# Changes to a minibinder against a Bacillales GNAT family protein

The target is a GNAT family protein from Bacillales, or possibly one domain of it. The site combines a helical surface, where acidic residues border exposed hydrophobic side chains, with neighbouring strands and loops.

Target sequence: MLLYLKEMDEINAEKILSWKYEAPYDFYNNECSIEAVWEMLNHSYTAILDNQDEVFGFFCIGDSAQVPIGADFGAYPQGYIDIGIGMNPKFTGQGKGLSFFKFILRQIYEVHGVVPVRLTVATFNTRAIHLYEKLGFVKEKEFCRGDIKFMTMVKGA

Starting binder, 68 residues: MSESLRRLFELLEEFFESEKGKQLREKFKDFEELREFYYEDEEAFKEYISEVFEQVQEDEGEEPYYKI

Structure prediction before any mutation:
């Protein structure tokens, strides 16, 4: 699997926002609005393409990777780089998640050094949680947004 | 002008004319005036548009678009 980074552009942002996941992962479906496109262009998102120039995934860092209400529950103490990720549903469920996330972590470490990292995941997403545990992430804080429970997971430097 | 920028302005014009774009129409006479702002000071444009969209999302109770 050969992946490369590309600065997020409007065309790829629209492609990503059009992705449709099957239940229960349709929780992650987005609407393609100018507000969503703008967020992806201006708030630290990066596209990840394969050797066929198809958008394989993306990641974001910082505030854009947080679930805002979690701050009210003390979920986001300083000292970590927050990471958000997404994989094209065309490629999910094929055993590619581990190598994909390792690629992302390598890119982040190249830019920022080996630093503590954090992610936020909905607790129903046991597939992603299992993957993150394999990568050395451990659960730290849970909180709710409406009926959805989230947890932060952290990986030390 | 890149294809990505051209498409972005198409989407922004649709927003400008929609109900959500009221704040923009209060500040800018028409979409051409808003587009001129981009070329005058791109950084100020980005800051302003980000503030507008942040306000619209808060008013609607929407969440960021990336969560896994």
């Amino acid at each position: 699997m050969l992946l490369y980074l590309k600065e997020m552009d409007e065309i790829n942002a629209e492609k990503i926002l059009s992705w449709k996941y099957e239940a229960p992962y349709d929780f992650y479906n987005n609407e393609c609005s100018i507000e969503a496109v703008w967020e992806m262009l201006n708030h630290s998102y990066t596209a990840i393409l394969d050797n066929q120039d198809e958008v394989f995934g993306f990641f974001c860092i910082g505030d854009s990777a947080q679930v805002p209400i979690g701050a009210d529950f003390g979920a986001y103490p300083q000292g970590y780089i927050d990471i958000g990720i997404g994989m094209n549903p065309k490629f999910t469920g094929q055993g590619k998640g581990l190598s994909f996330f390792k690629f992302i972590l390598r890119q982040i470490y190249e830019v920022h050094g080996v630093v503590p990292v954090r992610l936020t995941v909905a607790t129903f997403n046991t597939r992603a949680i299992h993957l993150y545990e394999k990568l050395g992430f451990v659960k730290e804080k849970e909180f709710c947004r409406g009926d959805i429970k989230f947890m932060t997971m952290v990986k030390g430097a | 002008m890149s294809e990505s920028l051209r498409r972005l302005f198409e989407l922004l014009e649709e927003f400008f004319e929609s109900e959500k774009g009221k704040q923009l129409r209060e500040k800018f006479k028409d979409f051409e005036e808003l587009r001129e702002f981009y070329y005058e000071d791109e950084e100020a444009f980005k800051e302003y548009i980000s503030e507008v969209f942040e306000q619209v999302q808060e008013d609607e109770g929407e969440e960021p678009y990336y969560k896994i």

At the start, binder helices 1 and 4 gather around target Ile34 and Trp38, while the binder's C-terminal tail reaches toward target Tyr28 and Ile85. All structures here are predicted, and every binding outcome is computed from them rather than measured. Each trial changes the parent, meaning the best design so far.

## Trial 1: R7D/F15I

With R7D/F15I, the binder is predicted to underperform the parent by a wide margin. Binder Arg7 forms salt bridges with target Glu10 and Glu14, and binder Phe15 rests against target Ile34 and Glu35. The variant cannot be placed reliably. Aspartate would face like charges and isoleucine would cover less surface, so either change could be responsible.

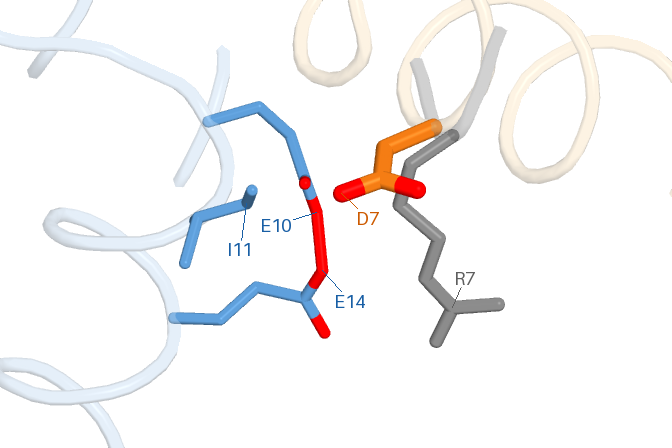
R7D overlaid on the parent's pose near target Glu10 and Glu14, with the old side chain gray, the new one orange and target residues blue. Dashes in these pictures mark polar contacts in a single prediction; a bond that most other predictions lack is treated as absent in the text.

## Trial 2: Y65L

As a result of Y65L, predicted affinity is essentially neither gained nor lost. Binder Tyr65 only grazes target Asn30, whereas leucine settles among target Leu17, Asn30, Ala36, Met40 and Tyr45. Binder Tyr66 gains target Phe27, Tyr28 and Arg145 but leaves Tyr45, and binder Ile68 loses target Ile85. These shifts may cancel, and the parent stays.

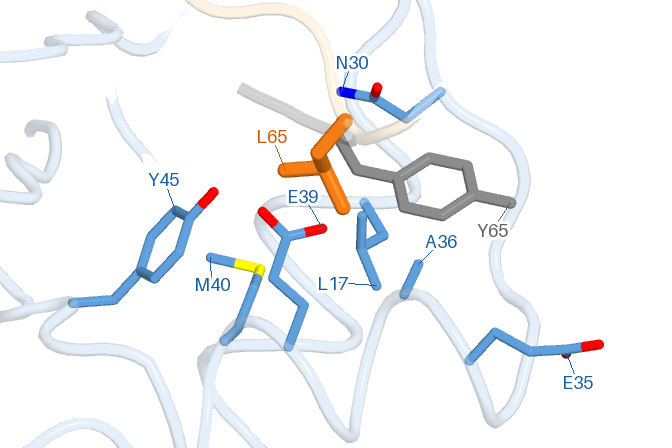
Y65L among target Leu17, Asn30, Ala36, Met40 and Tyr45.

## Trial 3: K46Y/K67V

Taken as a pair, K46Y/K67V appears to disfavor predicted binding. In the parent, binder Lys46 lies against target Trp38, and binder Lys67 brushes target Tyr28. The variant has no dependable pose, leaving the cause open, though removing two positive charges may be costly near an acidic surface.

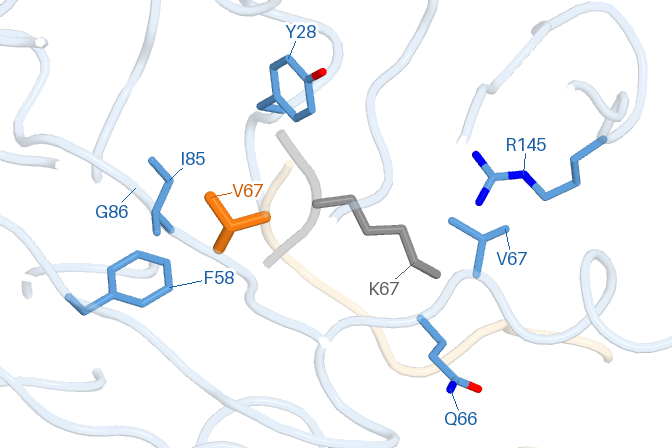
K67V with target Tyr28, Phe58, Val67 and Ile85.

## Trial 4: Y65L/I68Q

Y65L/I68Q within the binder's tail is predicted to favor binding. Binder Ile68 packs against target Tyr28, Ile85 and Gly86. Glutamine keeps the Tyr28 contact and hydrogen-bonds to target Tyr21, while its backbone bonds to target Tyr132 and the backbone of target Ile85. Binder Leu65 meets target Leu17, Asn30, Ala36 and Glu39.

Since Y65L alone is neutral, the gain points to I68Q, at least alongside Leu65, probably because it satisfies polar groups here. Both changes carry forward.

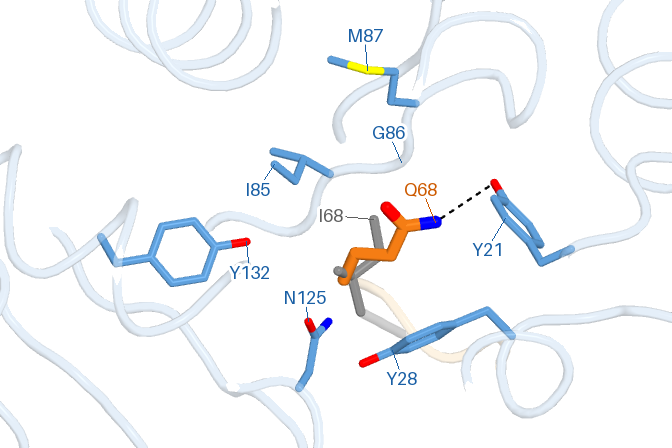
I68Q with target Tyr21, Tyr28, Ile85 and Tyr132.

## Trial 5: E62N

Bearing E62N, the binder is expected to bind less strongly. Binder Glu62 sits near the like charge of target Glu35, so removing it might seem helpful. However, asparagine finds no lasting partner, and binder Tyr66 loses its packing against target Val67. A shift in the tail may outweigh any relief of repulsion.

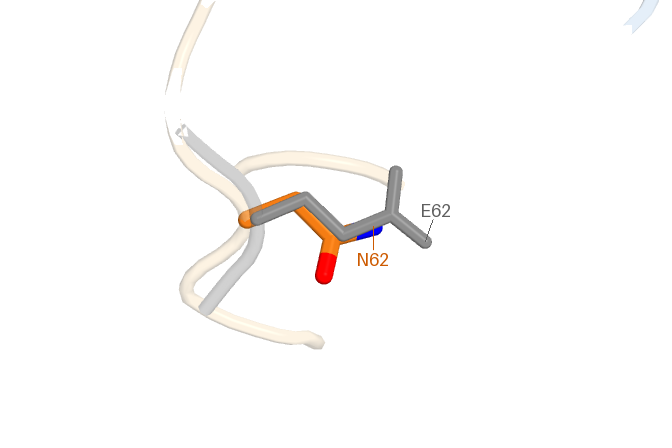
E62N, with no target residue close enough to draw.

## Trial 6: Y66F

With Y66F, the binder underperforms the parent in the prediction. Both rings contact target Phe27, Tyr28, Val67 and Phe150. The tyrosine hydroxyl therefore seems to matter, although the unchanged contacts do not show why.

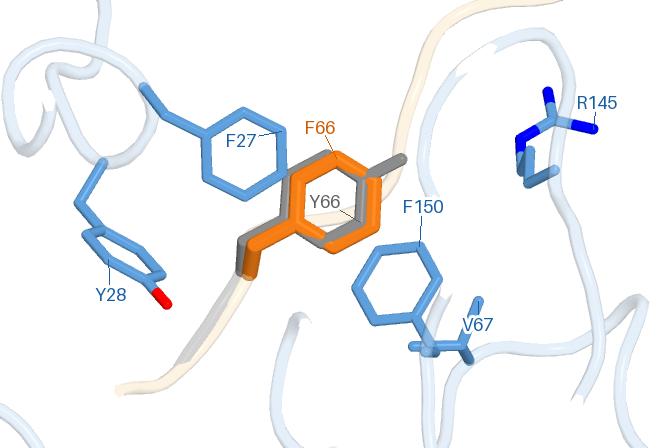
Y66F with target Phe27, Tyr28, Val67, Arg145 and Phe150.

## Trial 7: P64M/Y66V

As a result of P64M/Y66V, predicted affinity falls. Binder Pro64 rests on target Pro68, whereas methionine only skims target Glu39. Binder Val66 retains target Phe27, Tyr28 and Phe150 but loses Val67. A looser backbone, the missing aromatic ring or both could account for the loss.

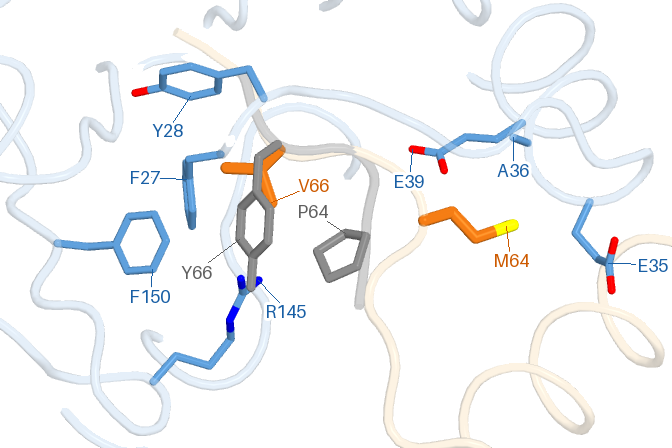
P64M/Y66V with target Phe27, Tyr28, Glu39 and Phe150.

## Trial 8: E3Y/L12Y

Taken together, E3Y/L12Y appears to strongly disfavor modelled binding. In the parent, binder Glu3 contacts target Ile11, and binder Leu12 lies just within reach of target Ile34. Two bulky rings may disturb how helix 1 sits, but the variant's placement is too uncertain to tell.

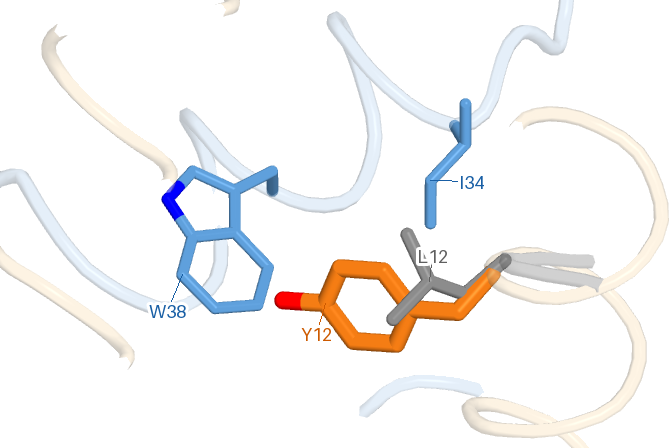
L12Y overlaid on the parent's pose beside target Ile34 and Trp38.

## Trial 9: L11H/S50Y

L11H/S50Y within the binder's contact helices is predicted to disfavor binding severely. Binder Leu11 packs against target Ile34, and binder Ser50 hydrogen-bonds to target Trp38. No reliable complex emerges. Histidine adds polarity to a hydrophobic contact, and tyrosine needs much more room than serine, so both are plausible causes.

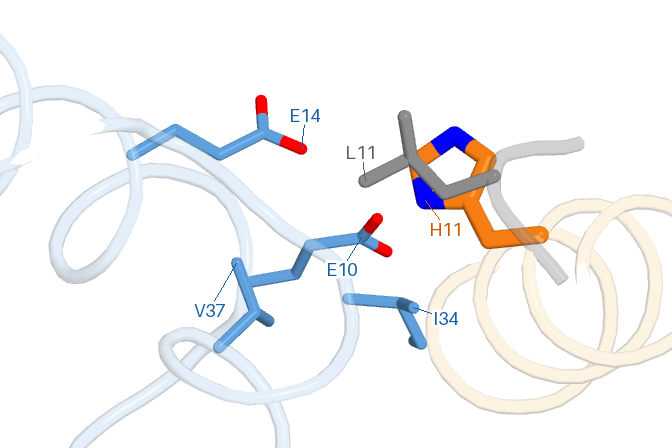
L11H with target Glu10, Glu14, Ile34 and Val37.

## Trial 10: L8I

Bearing L8I, the binder is predicted to bind more strongly. Binder Leu8 touches target Glu10, Trp38 and Leu41, while isoleucine keeps only Glu10 and Leu41. The contacts alone do not explain the gain. Branching nearer the backbone may fit better while preserving hydrophobic character. L8I joins the parent.

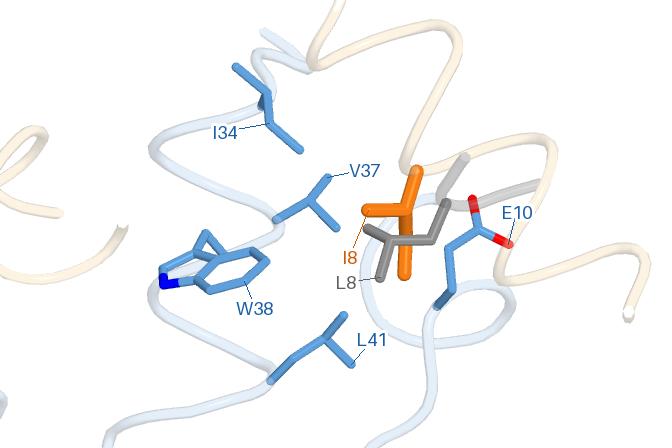
L8I with target Glu10, Trp38 and Leu41.

## Trial 11: K20T

With K20T, the binder is computed to perform much like the parent. Binder Lys20 forms a salt bridge with target Glu35, which threonine hardly reaches. Binder Ser4, Glu62 and Pro64 gain packing, while binder Tyr66 loses target Phe27, Arg145 and Phe150. The bridge seems dispensable or compensated for. The parent keeps Lys20.

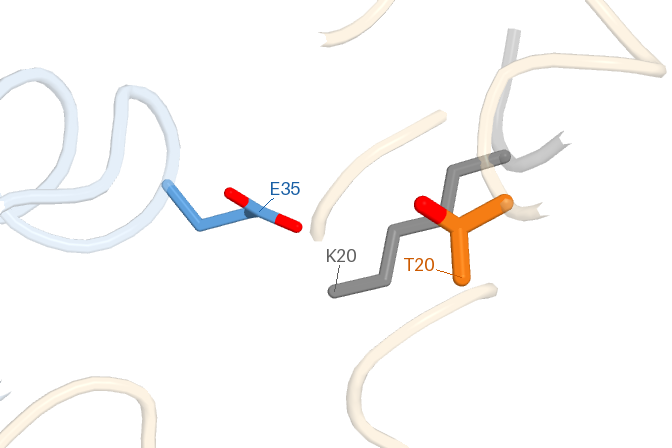
K20T beside target Glu35.

## Trial 12: I8Y/E63Q

As a result of I8Y/E63Q, predicted affinity drops sharply. In the parent, binder Ile8 sits against target Glu10 and Leu41, and binder Glu63 pairs with the positive charge of target Arg145. Tyrosine may crowd the helix contact, and neutral glutamine cannot keep the salt bridge. Without a trustworthy pose, the cause remains unresolved.

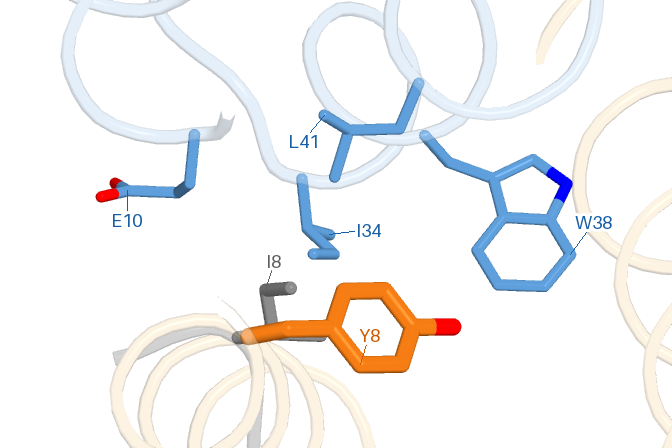
I8Y with target Glu10, Ile34, Trp38 and Leu41.

## Trial 13: L12S/P64I

Taken as a pair, L12S/P64I appears to weaken predicted binding greatly. In this parent, binder Leu12 contacts target Ile34, and binder Pro64 contacts target Pro68. The variant's position is uncertain. Serine gives up hydrophobic surface and isoleucine removes proline's backbone restraint, either of which could matter.

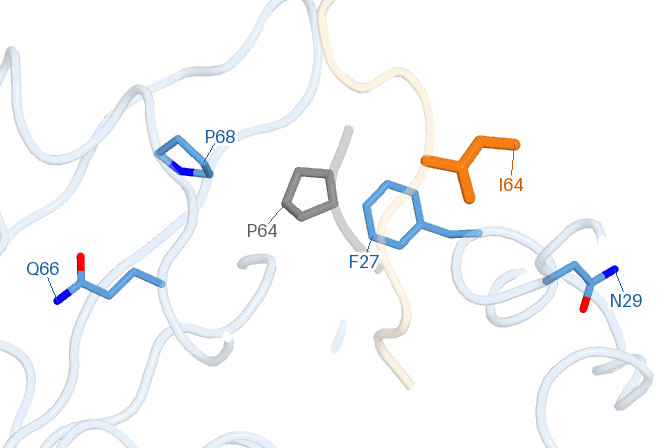
P64I overlaid on the parent's pose near target Phe27, Asn29, Gln66 and Pro68.

## Trial 14: F53W/P64Y

F53W/P64Y within the binding region heavily disfavors modelled binding. Binder Phe53 spans target Ile34, Glu35 and Trp38, and binder Pro64 meets target Pro68. The variant finds no convincing pose. Tryptophan may be too large for the space, but this trial also replaces the tail's proline, so the effects cannot be separated.

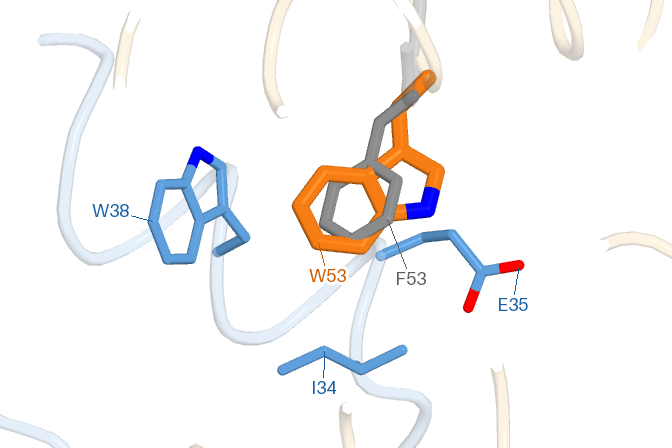
F53W with target Ile34, Glu35 and Trp38.

## Trial 15: K20A/L65W

Bearing K20A/L65W, the binder is expected to bind far less strongly. Binder Ala20 loses the salt bridge to target Glu35. Where binder Leu65 touches target Ala36 and Met40, tryptophan reaches target Ile16, Leu17, Met40, Tyr45 and Phe58 and hydrogen-bonds to Asn30.

Broader contact need not mean better fit. The neutral K20T result casts suspicion on the bulky tryptophan, although alanine itself is not tested alone.

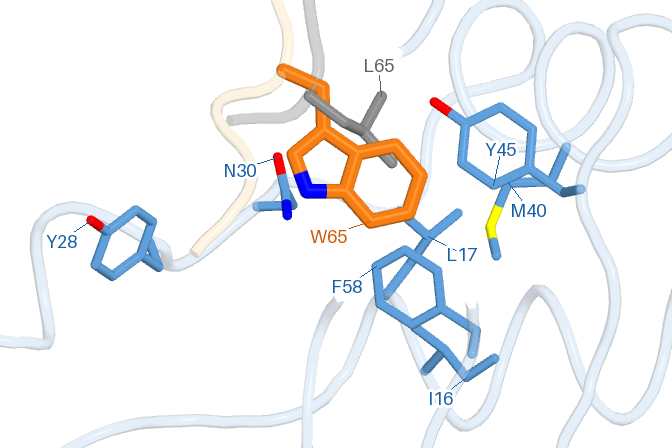
L65W among target Ile16, Leu17, Asn30, Met40, Tyr45 and Phe58.

## Trial 16: S4D

With S4D, the binder is predicted to underperform the parent. Binder Ser4 makes only glancing contact with target Glu10. Aspartate presses against it, bringing negative charge close to both target Asp9 and Glu10, and binder Ile8 loses its own contact with that glutamate. Charge repulsion is the likely explanation.

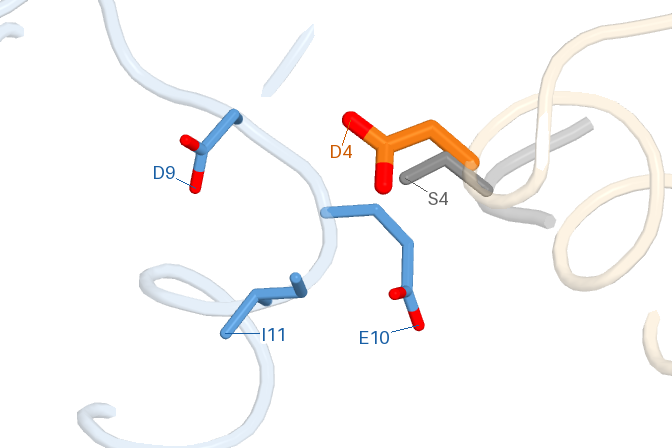
S4D beside target Asp9, Glu10 and Ile11.

## Trial 17: S50D/E58K

As a result of S50D/E58K, predicted affinity is gained. Binder Asp50 keeps serine's hydrogen bond to target Trp38 and adds one to target His43, as suits a carboxylate with two accepting oxygens. Binder position 58 has no stable target contact before or after, though lysine could improve the overall charge balance. Elsewhere, binder Ser4 gains packing with target Glu10, and binder Tyr66 loses target Phe150.

The added hydrogen bond is a plausible cause, but neither change is isolated. Both carry forward.

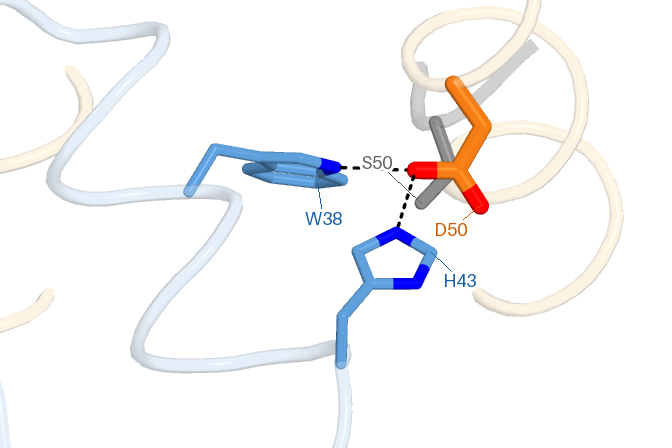
S50D with target Trp38 and His43.

## Trial 18: I8W/L65Q

Taken together, I8W/L65Q appears to strongly disfavor computed binding. Binder Trp8 adds target Ile34 and Trp38 to the existing Leu41 contact. Nearby, binder Arg7 gains a salt bridge to target Glu10, but binder Ser4, Arg7 and Phe15 each lose packing, suggesting a displaced helix.

Binder Gln65 touches only target Ala36, giving up leucine's contacts with target Leu17, Glu39, Met40 and Tyr45. Excess bulk at one position and polarity at the other may both contribute.

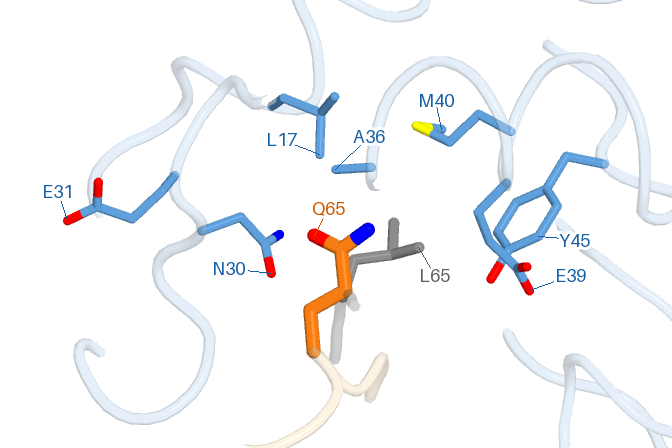
L65Q with target Leu17, Ala36, Glu39, Met40 and Tyr45.

## Trial 19: P64R/Q68V

P64R/Q68V within the binder's tail is predicted to disfavor binding. Binder Pro64 now lies against target Glu35 and Glu39. Arginine keeps the former contact and forms a salt bridge with the latter, as does binder Lys67. Binder Val68 retains target Tyr28 and the backbone hydrogen bonds to target Ile85 and Tyr132, but loses both packing and hydrogen bonding with target Tyr21. That loss, or added tail flexibility, may outweigh the new bridges.

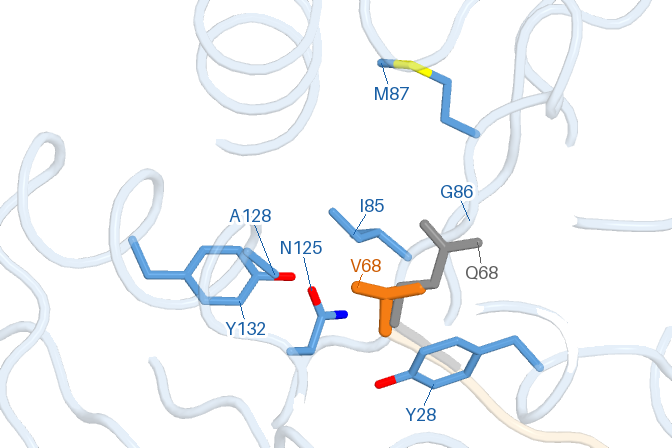
Q68V with target Tyr28, Ile85 and Tyr132.

## The final design

The best design comes from trial 17 and carries L8I/S50D/E58K/Y65L/I68Q. It is predicted to bind far better than the start, and its interface is modelled with confidence.

Final sequence: MSESLRRIFELLEEFFESEKGKQLREKFKDFEELREFYYEDEEAFKEYIDEVFEQVQKDEGEEPLYKQ

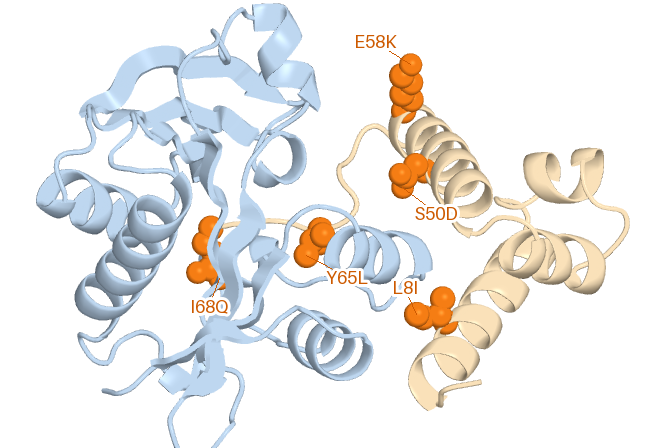
The final complex, with the target pale blue, the binder pale orange and side chains that differ from the start as orange spheres.

## What this target wants from a binder

The predictions favor a closely fitted, largely hydrophobic helical face. Binder Leu11, Leu12, Phe15 and Phe53 cover target Ile34, while binder Phe45, Lys46, Ile49 and Phe53 surround target Trp38. Isoleucine is preferred to leucine at binder position 8, against target Leu41. Every variant adding a larger aromatic side chain to these helices fares worse, although each also carries a second change.

Around that face, the favored design pairs binder Arg7 with target Glu14, binder Glu63 with target Arg145, and binder Asp50 with target Trp38 and His43. Added negative charge near target Asp9, Glu10 and Glu14 is best avoided, whereas the salt bridge from binder Lys20 appears optional.

In the binder's tail, the predictions favor a medium hydrophobic residue such as leucine at 65, tyrosine over phenylalanine at 66, and glutamine at 68 to reach target Tyr21. Binder Glu62 is preferred to asparagine, and binder Lys67 hydrogen-bonds to target Tyr45 and the backbone of target Ser64. Keeping binder Pro64 and avoiding tryptophan or glutamine at 65 also look prudent, though that evidence comes only from paired changes.